The starting design was an 86-residue minibinder that laid two helices and a proline-rich loop against a flavin reductase from Actinoplanes. All structures and changes in binding described here were computed, not measured in the lab.

Target sequence: MCTEFSSPGDVMLVGEHFYLRPSWSCQGCGEPWPCARARADLMAQYRPERISLAIYLGAVLADALHDGLGTSCPEALYHRMLGWIRP

Starting binder: SEKAAIKLGFKLAMKFIHQDLGMPDFSKEEFRKLAYRFLRFRKLARNGKPPPPPEEEEEEDDEEINELTQMLEEDYDEIMEEIRRQ

In silico complex, binder last:
């Protein structure tokens, strides 16, 4: 019998919604990362500190650029990886 | 190159913080702290882990991170001027 409380406890086998390299697809659902779940998780994790979220996504964007993502349209990659957190 | 990608990624993050989060110009000290945080997060992300919560961030001696932080600091005036123009 599970005695834990909270929403995370009810879905303890939820797969991680983290990106795979070099595809940059979500490990958990296969959508282009960040998927809807990843976006929600990141916003929840960084709720009081948007600067750190922007810094993290910039670091991820650097790796995506290095992998060759967005070579044809860097602005689309910027919006996908970083611009979506704009309030 | 990897260094070019790092510079571009950091510049874009700084641009977003300035323009979309409304933060003013950063002092060189604040810039260095953000550059260090950026490189720390990049190292953690390459290991497939989400970064630690911001309040637990600590500056550690890491020769590679320190070298790359200095690289970004050398472009401080250029990056900040470019961000202000846009």
């Amino acid at each position: 019998m599970c005695t834990e409380f909270s929403s995370p406890g009810d879905v303890m086998l939820v797969g991680e919604h983290f990106y795979l390299r070099p595809s940059w697809s979500c490990q958990g659902c296969g959508e282009p990362w960040p998927c809807a779940r990843a976006r929600a998780d990141l916003m929840a994790q960084y709720r009081p500190e948007r600067i750190s979220l922007a810094i993290y996504l910039g670091a991820v964007l650097a790796d995506a650029l290095h992998d060759g993502l967005g070579t044809s349209c860097p602005e689309a990659l910027y919006h996908r990886m970083l611009g979506w957190i704009r309030p | 190159s990897e260094k070019a990608a790092i510079k571009l990624g950091f510049k874009l993050a700084m641009k977003f913080i300035h323009q979309d989060l409304g933060m003013p110009d950063f002092s060189k000290e604040e810039f260095r702290k953000l550059a260090y945080r950026f490189l720390r997060f990049r190292k953690l992300a390459r290991n497939g882990k989400p970064p630690p919560p911001p309040e637990e961030e600590e500056e550690e001696d890491d020769e590679e991170i320190n070298e790359l932080t200095q690289m970004l600091e050398e472009d401080y005036d250029e990056i900040m001027e470019e961000i202000r123009r846009q």

The binder's first helix ran from the target's His66 and Leu65, past Leu61 and Tyr78, to Ile51 and Arg86. Its second helix rested Leu34, Arg37, Phe38 and Phe41 against the target's Ile55, while its Arg42 formed a salt bridge with the target's Asp63. The loop lay over the target's Tyr46 and Tyr56. This design was the first baseline.

## Mutant 1

F16I with P51Y was predicted to be tolerated, leaving the baseline unchanged. The binder's Ile16 stayed hydrophobic, exchanging the target's Ala54 for Tyr78. In the loop, Tyr51 gave up proline's backbone hydrogen bond to the target's Gln45 but made one to the backbone of His17. These trades may have balanced out.

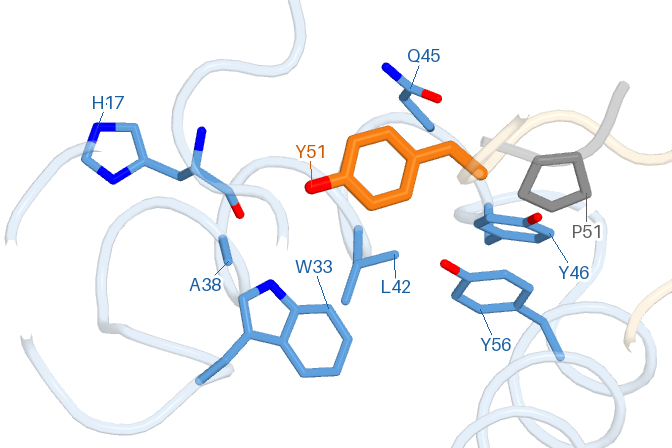
P51Y near the target's His17, Leu42 and Tyr56, with the old side chain gray, the new one orange and target residues blue. The close-ups each come from a single predicted structure, whose polar contacts are dashed; only those that persist from model to model count as bonds in the text.

## Mutant 2

L12K, A13S and R37E together had little predicted effect and were not kept. Lys12 still lay against the target's Leu61 and Tyr78, presumably through its hydrocarbon stem. Ser13 added hydrogen bonds to the target backbone at Ala54 and Gly58. Glu37 preserved the bond to the target's Ser52 despite the charge reversal.

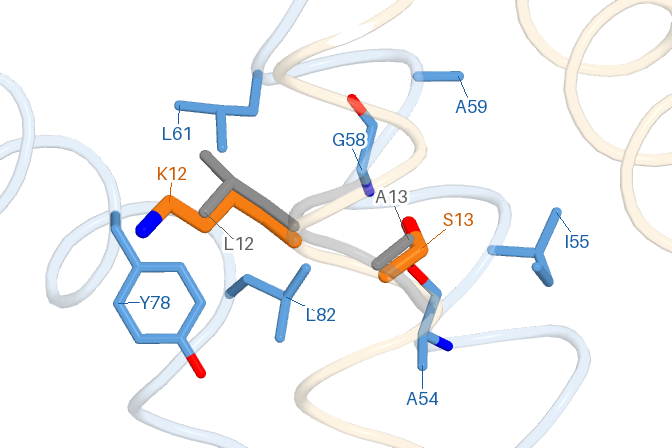
A13S and L12K beside the target's Ala54, Gly58, Leu61 and Tyr78.

## Mutant 3

The combination of E2T, R37Q and F41L was predicted to be tolerated, and the baseline stood. Thr2 hydrogen-bonded to the target's His66, and Gln37 took over arginine's contacts. The smaller Leu41 held the target's Tyr56 but lost Ser52 and Ile55, suggesting that a ring was not essential there.

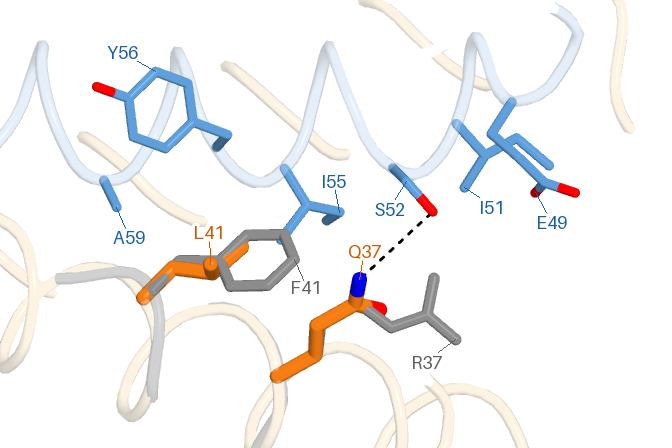
F41L and R37Q facing the target's Ser52, Ile55 and Tyr56.

## Mutant 4

F16T and L34Y were predicted to be neutral as a pair and were set aside. Thr16 surrendered most of phenylalanine's packing but hydrogen-bonded to the target's Tyr78, which offers a hydroxyl to polar partners. Tyr34, on the second helix, reached the target's Ile51 as well as Ile55.

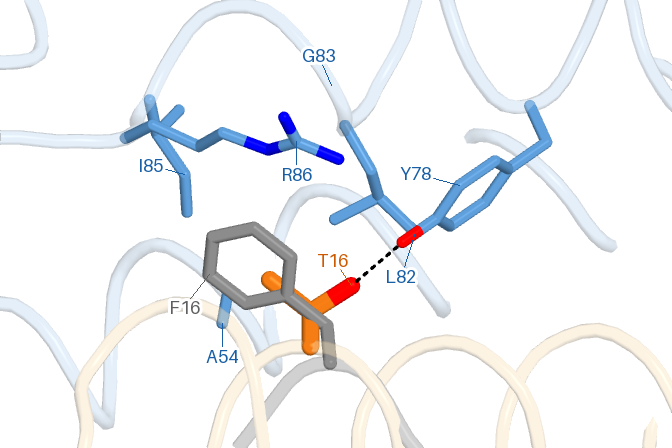
F16T among the target's Tyr78, Leu82 and Ile85.

## Mutant 5

Y36N plus R37L was predicted to be tolerated, without displacing the baseline. Binder position 36 had no persistent target contact in either form. Leu37 stayed against the target's Ile55 but could not hydrogen-bond to Ser52, so that bond appeared dispensable.

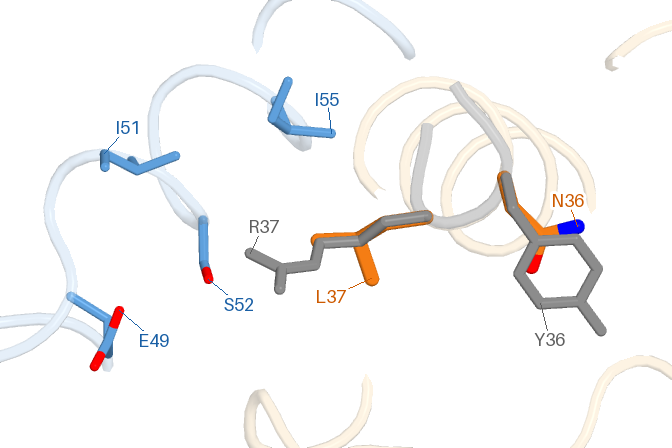
R37L and Y36N, shown with the target's Ser52 and Ile55.

## Mutant 6

L21A with L34M left predicted binding about the same and was not adopted. Ala21 was too short to reach the target's Arg50 and Ile51, while Met34 retained Ile55. The leucine at the end of the binder's first helix had probably been contributing little.

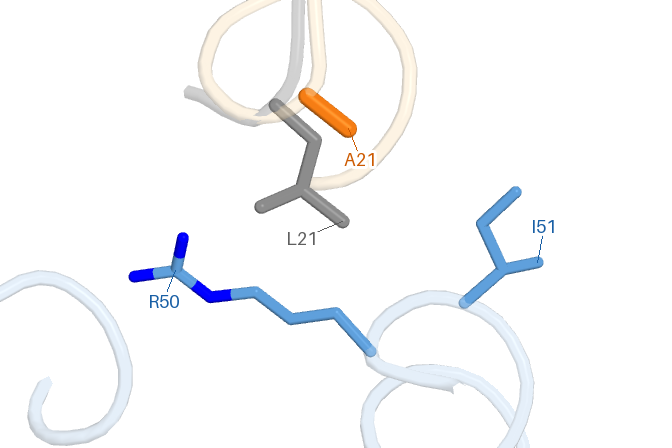
L21A opposite the target's Arg50 and Ile51.

## Mutant 7

E2H, G9H and F38L were predicted to be severely damaging and were rejected. The binder could not be placed reliably, so no new contacts could be read. Its Gly9 had skimmed the target's Gly58, Ala62 and Leu65, where a histidine might not fit, although the three edits were not separated.

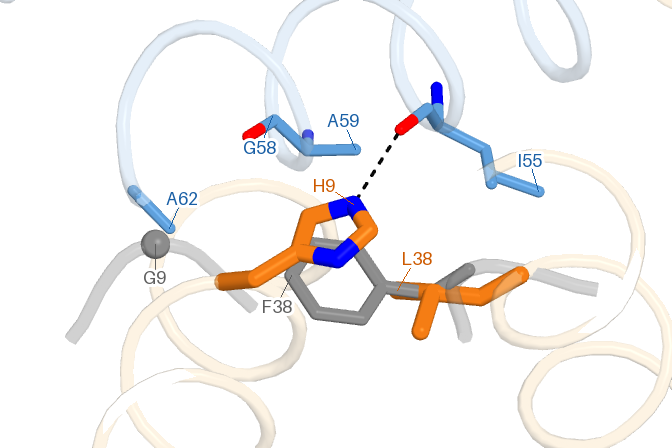
F38L and G9H with the target's Ile55, Gly58, Ala59 and Ala62.

## Mutant 8

Combining I17F, F38Y and R42K was predicted to be damaging, so the baseline remained. Phe17 kept isoleucine's partners, and Lys42 kept the salt bridge to the target's Asp63. However, Tyr38 lost the target's Ile55, as did the binder's Ala13, and its Leu21 left Arg50 and Ile51. The added bulk may have disturbed how the helices sat.

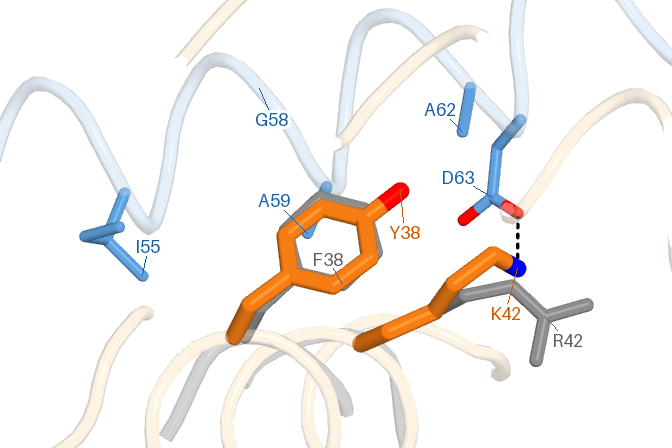
F38Y and R42K along the target's Ile55, Ala59 and Asp63.

## Mutant 9

L12I and R42M were predicted to be tolerated but were not carried forward. Ile12 matched leucine's contacts with the target's Leu61 and Tyr78. Uncharged Met42 replaced the salt bridge to the target's Asp63 with a nonpolar contact at Ala59, implying that the charge pair was optional.

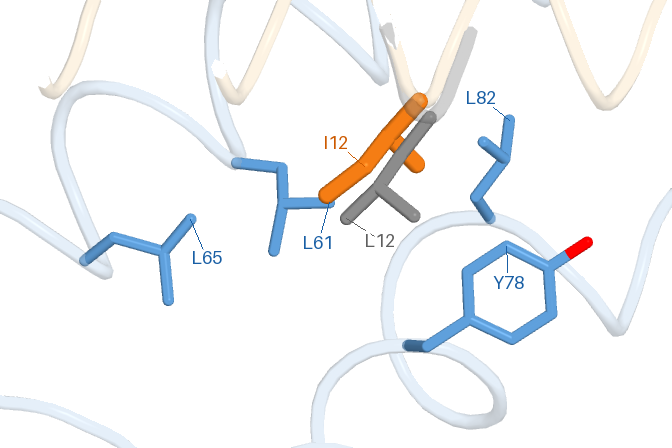
L12I next to the target's Leu61 and Tyr78.

## Mutant 10

The set E2L, F38I and F41N was predicted to be damaging and was discarded. Leu2 stayed beside the target's His66, but Ile38 lost Gly58, and polar Asn41 only grazed the surface phenylalanine had covered. The binder's Ala13 and Ile17 also left the target's Ile55. Thinner hydrophobic packing was a plausible cause.

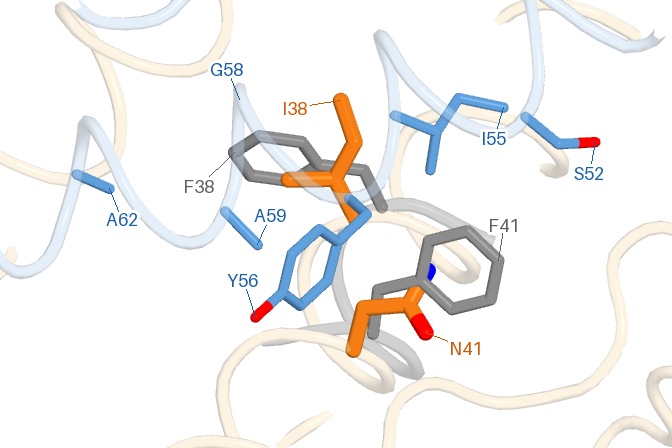
F38I and F41N over the target's Ile55, Tyr56, Gly58 and Ala59.

## Mutant 11

A13Y with F16I was predicted to be severely damaging and was dropped. No dependable binding arrangement emerged. Since F16I had been tolerated in mutant 1, suspicion fell on Tyr13. The binder's alanine had sat directly against the target's Ile55, where serine had fitted but a large ring probably could not.

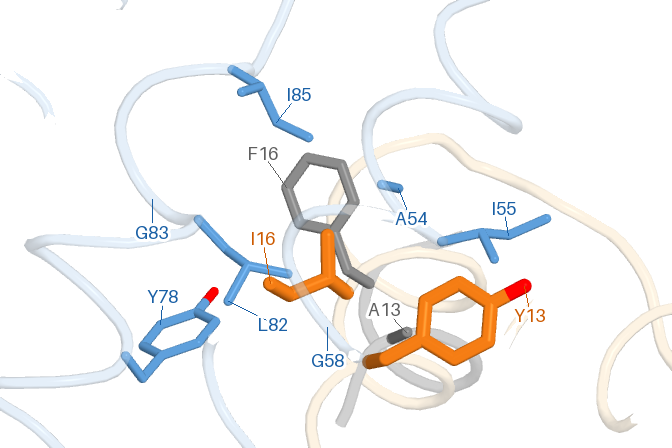
A13Y and F16I with the target's Ala54, Ile55, Tyr78 and Leu82.

## Mutant 12

E2R, F16H and L21F were predicted to be advantageous, and this mutant became the baseline. Arg2 rested against the target's His66, as glutamate had. His16 hydrogen-bonded to the target's Tyr78 and the backbone of Ile85 while still touching Leu82, combining a flat ring with polar nitrogens. Phe21 extended leucine's coverage of the target's Arg50 and Ile51 to Ala54, Ile85 and Pro87. The two rings likely anchored this end of the helix, though neither was tested alone.

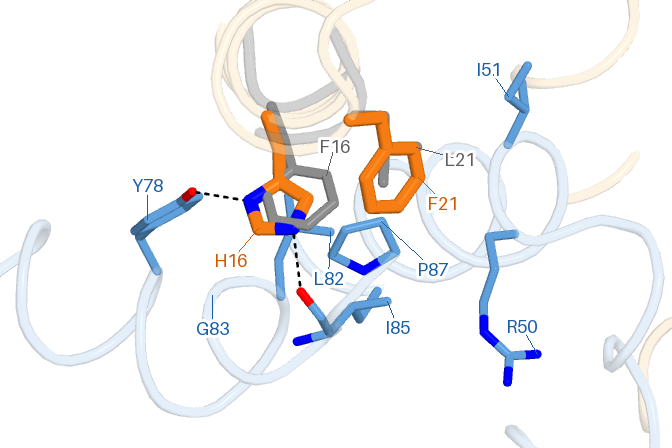
F16H and L21F among the target's Arg50, Ile51, Tyr78, Ile85 and Pro87.

## Mutant 13

Against the new baseline, F41Y and P51A were predicted to be tolerated and were not retained. Tyr41 preserved contact with the target's Ser52, Ile55 and Tyr56. The binder's Ala51 held the target's Tyr46 but lost Tyr56, again suggesting some latitude in the loop.

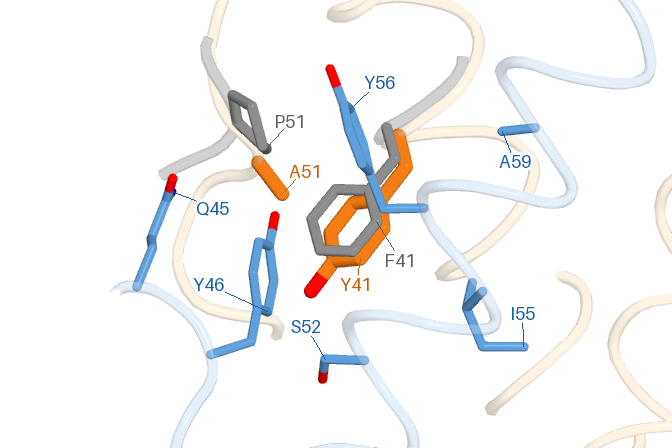
F41Y and P51A near the target's Tyr46, Ile55 and Tyr56.

## Mutant 14

A13W, H16K and F21V were predicted to be severely damaging, and the baseline stayed. The complex had no trustworthy structure. The edits removed both recently introduced rings and put tryptophan in the binder's tight spot by the target's Ile55. Crowding would agree with the Tyr13 result, but the other losses could also have contributed.

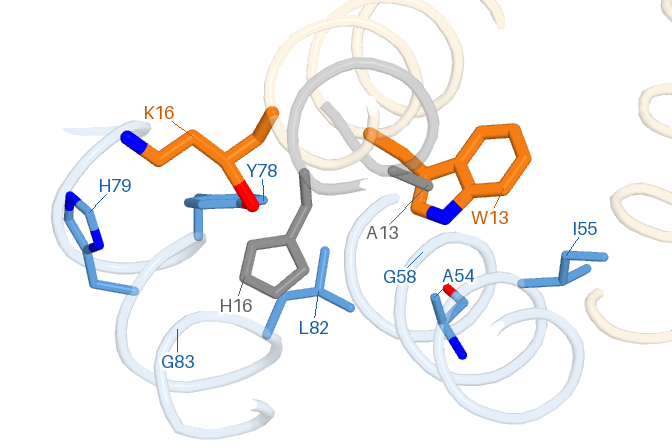
A13W and H16K with the target's Ile55, Gly58, Tyr78 and Leu82.

## Mutant 15

R2H, A45Q and K49L made little predicted difference and were left behind. His2 stayed at the target's His66, and Leu49 found no lasting partner. Alanine at binder position 45 had made a backbone hydrogen bond to the target's Tyr19; glutamine instead touched Tyr56 and Val60 and bonded to Asp63 and the Ala59 backbone. Contacts lost by the binder's Phe41 and Pro51 may have offset this.

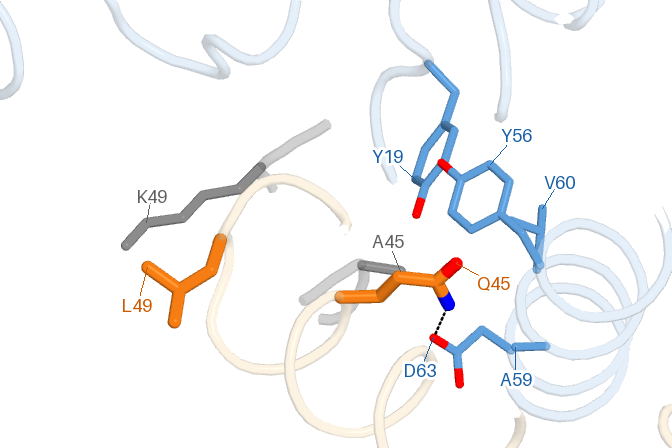
A45Q beside the target's Tyr19, Tyr56, Ala59, Val60 and Asp63.

## Mutant 16

L8F, F38L and G48P were predicted to be tolerated, with no change of baseline. Phe8 reached beyond the target's Leu65 to Leu61 and Pro74, and Pro48 settled against Phe18. Leu38 kept all of phenylalanine's partners: the target's Ile55, Gly58 and Ala59. With His2 and Leu38 now each accepted, G9H became the likeliest problem in mutant 7.

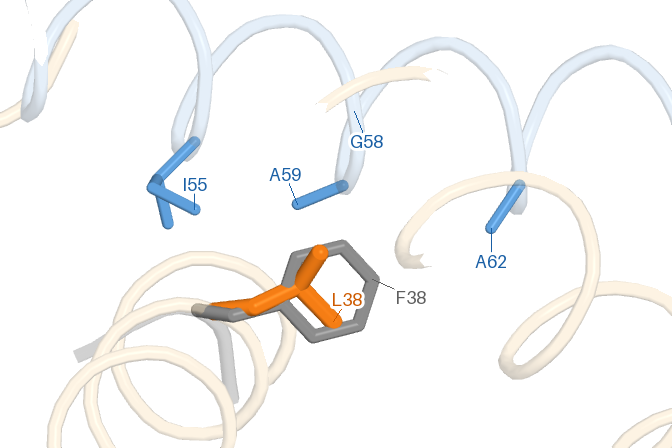
F38L across the target's Ile55, Gly58 and Ala59.

## Mutant 17

Pairing A5H with F38V was predicted to be severely damaging, and the pair was rejected. His5 kept alanine's contacts with the target's Leu65 and His66 and added a hydrogen bond to the latter. Val38 lost the target's Gly58, as isoleucine had. Such β-branched side chains may cover that surface poorly, but the contacts did not explain so large a drop.

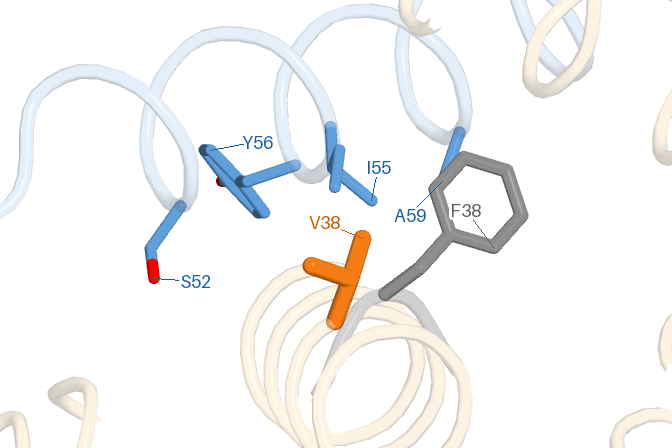
F38V near the target's Ile55 and Ala59, with the old binder laid onto the new pose.

## Mutant 18

A5S with L12F was predicted to be advantageous and became the baseline. Ser5 kept the target's His66 but let go of Leu65. Phe12 retained the target's Leu61 and Tyr78 and added Pro74 and Glu75. The broad ring plausibly filled this patch better than leucine, although its share could not be separated from the serine's.

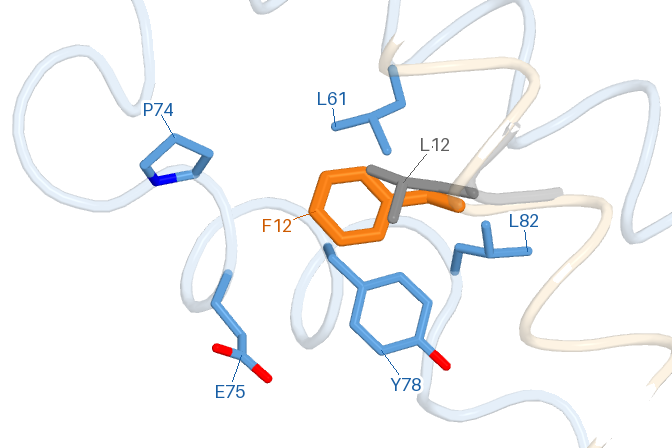
L12F against the target's Leu61, Pro74, Glu75 and Tyr78.

## Mutant 19

G9A and F41Y were predicted to be tolerated and were not taken up. Where the binder's glycine had only brushed the surface, alanine rested on the target's Leu61 and Ala62, so a methyl group apparently fitted. Tyr41 again matched phenylalanine's contacts, while the binder's Ala13 lost the target's Ile55.

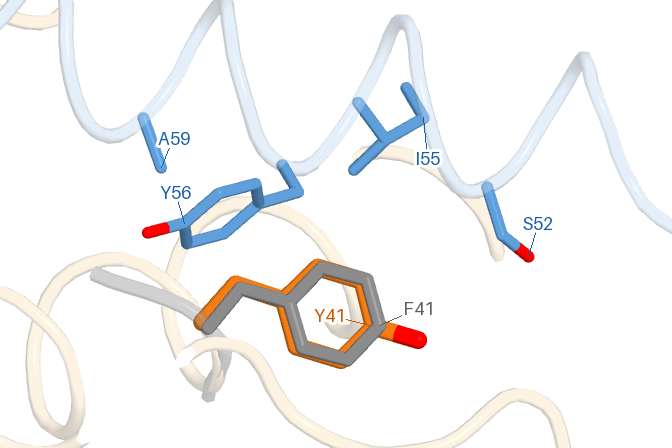
F41Y facing the target's Ser52, Ile55 and Tyr56.

## The final design

Mutant 18 was the best overall, carrying E2R, A5S, L12F, F16H and L21F, all in the first helix. It was predicted to bind far better than the start, with a confidently modelled interface.

Final binder: SRKASIKLGFKFAMKHIHQDFGMPDFSKEEFRKLAYRFLRFRKLARNGKPPPPPEEEEEEDDEEINELTQMLEEDYDEIMEEIRRQ

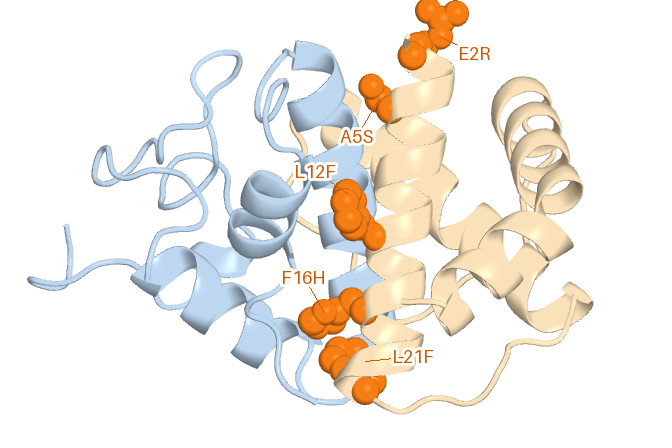
The whole final complex, with the target pale blue, the binder pale orange and side chains that differ from the start as orange spheres.

## What the target wants

The predictions favored a hydrophobic core around the target's Ile55, formed by the binder's Ala13, Ile17, Leu34, Phe38 and Phe41, with rings along the first helix. Phe12 covered the target's Leu61, Pro74 and Tyr78; His16 hydrogen-bonded to the target's Tyr78 and Ile85 backbone; and Phe21 spanned the target's Ile51, Ile85 and Pro87. All three arrived alongside other edits, so their individual value remained uncertain.

Small residues were favored where the binder approached closely: glycine or alanine at position 9, and alanine or serine at 5 and 13. Binder position 38 accepted phenylalanine or leucine, and 41 accepted those or tyrosine. Positions 2, 37, 42 and 51 were permissive, and neither the hydrogen bond to the target's Ser52 nor the salt bridge to its Asp63 appeared necessary.

The predictions argued most against large rings at binder positions 9 and 13. Tyrosine, isoleucine or valine at 38, histidine at 5, phenylalanine at 17 and asparagine at 41 also warranted caution, each having appeared only in combinations predicted to weaken binding.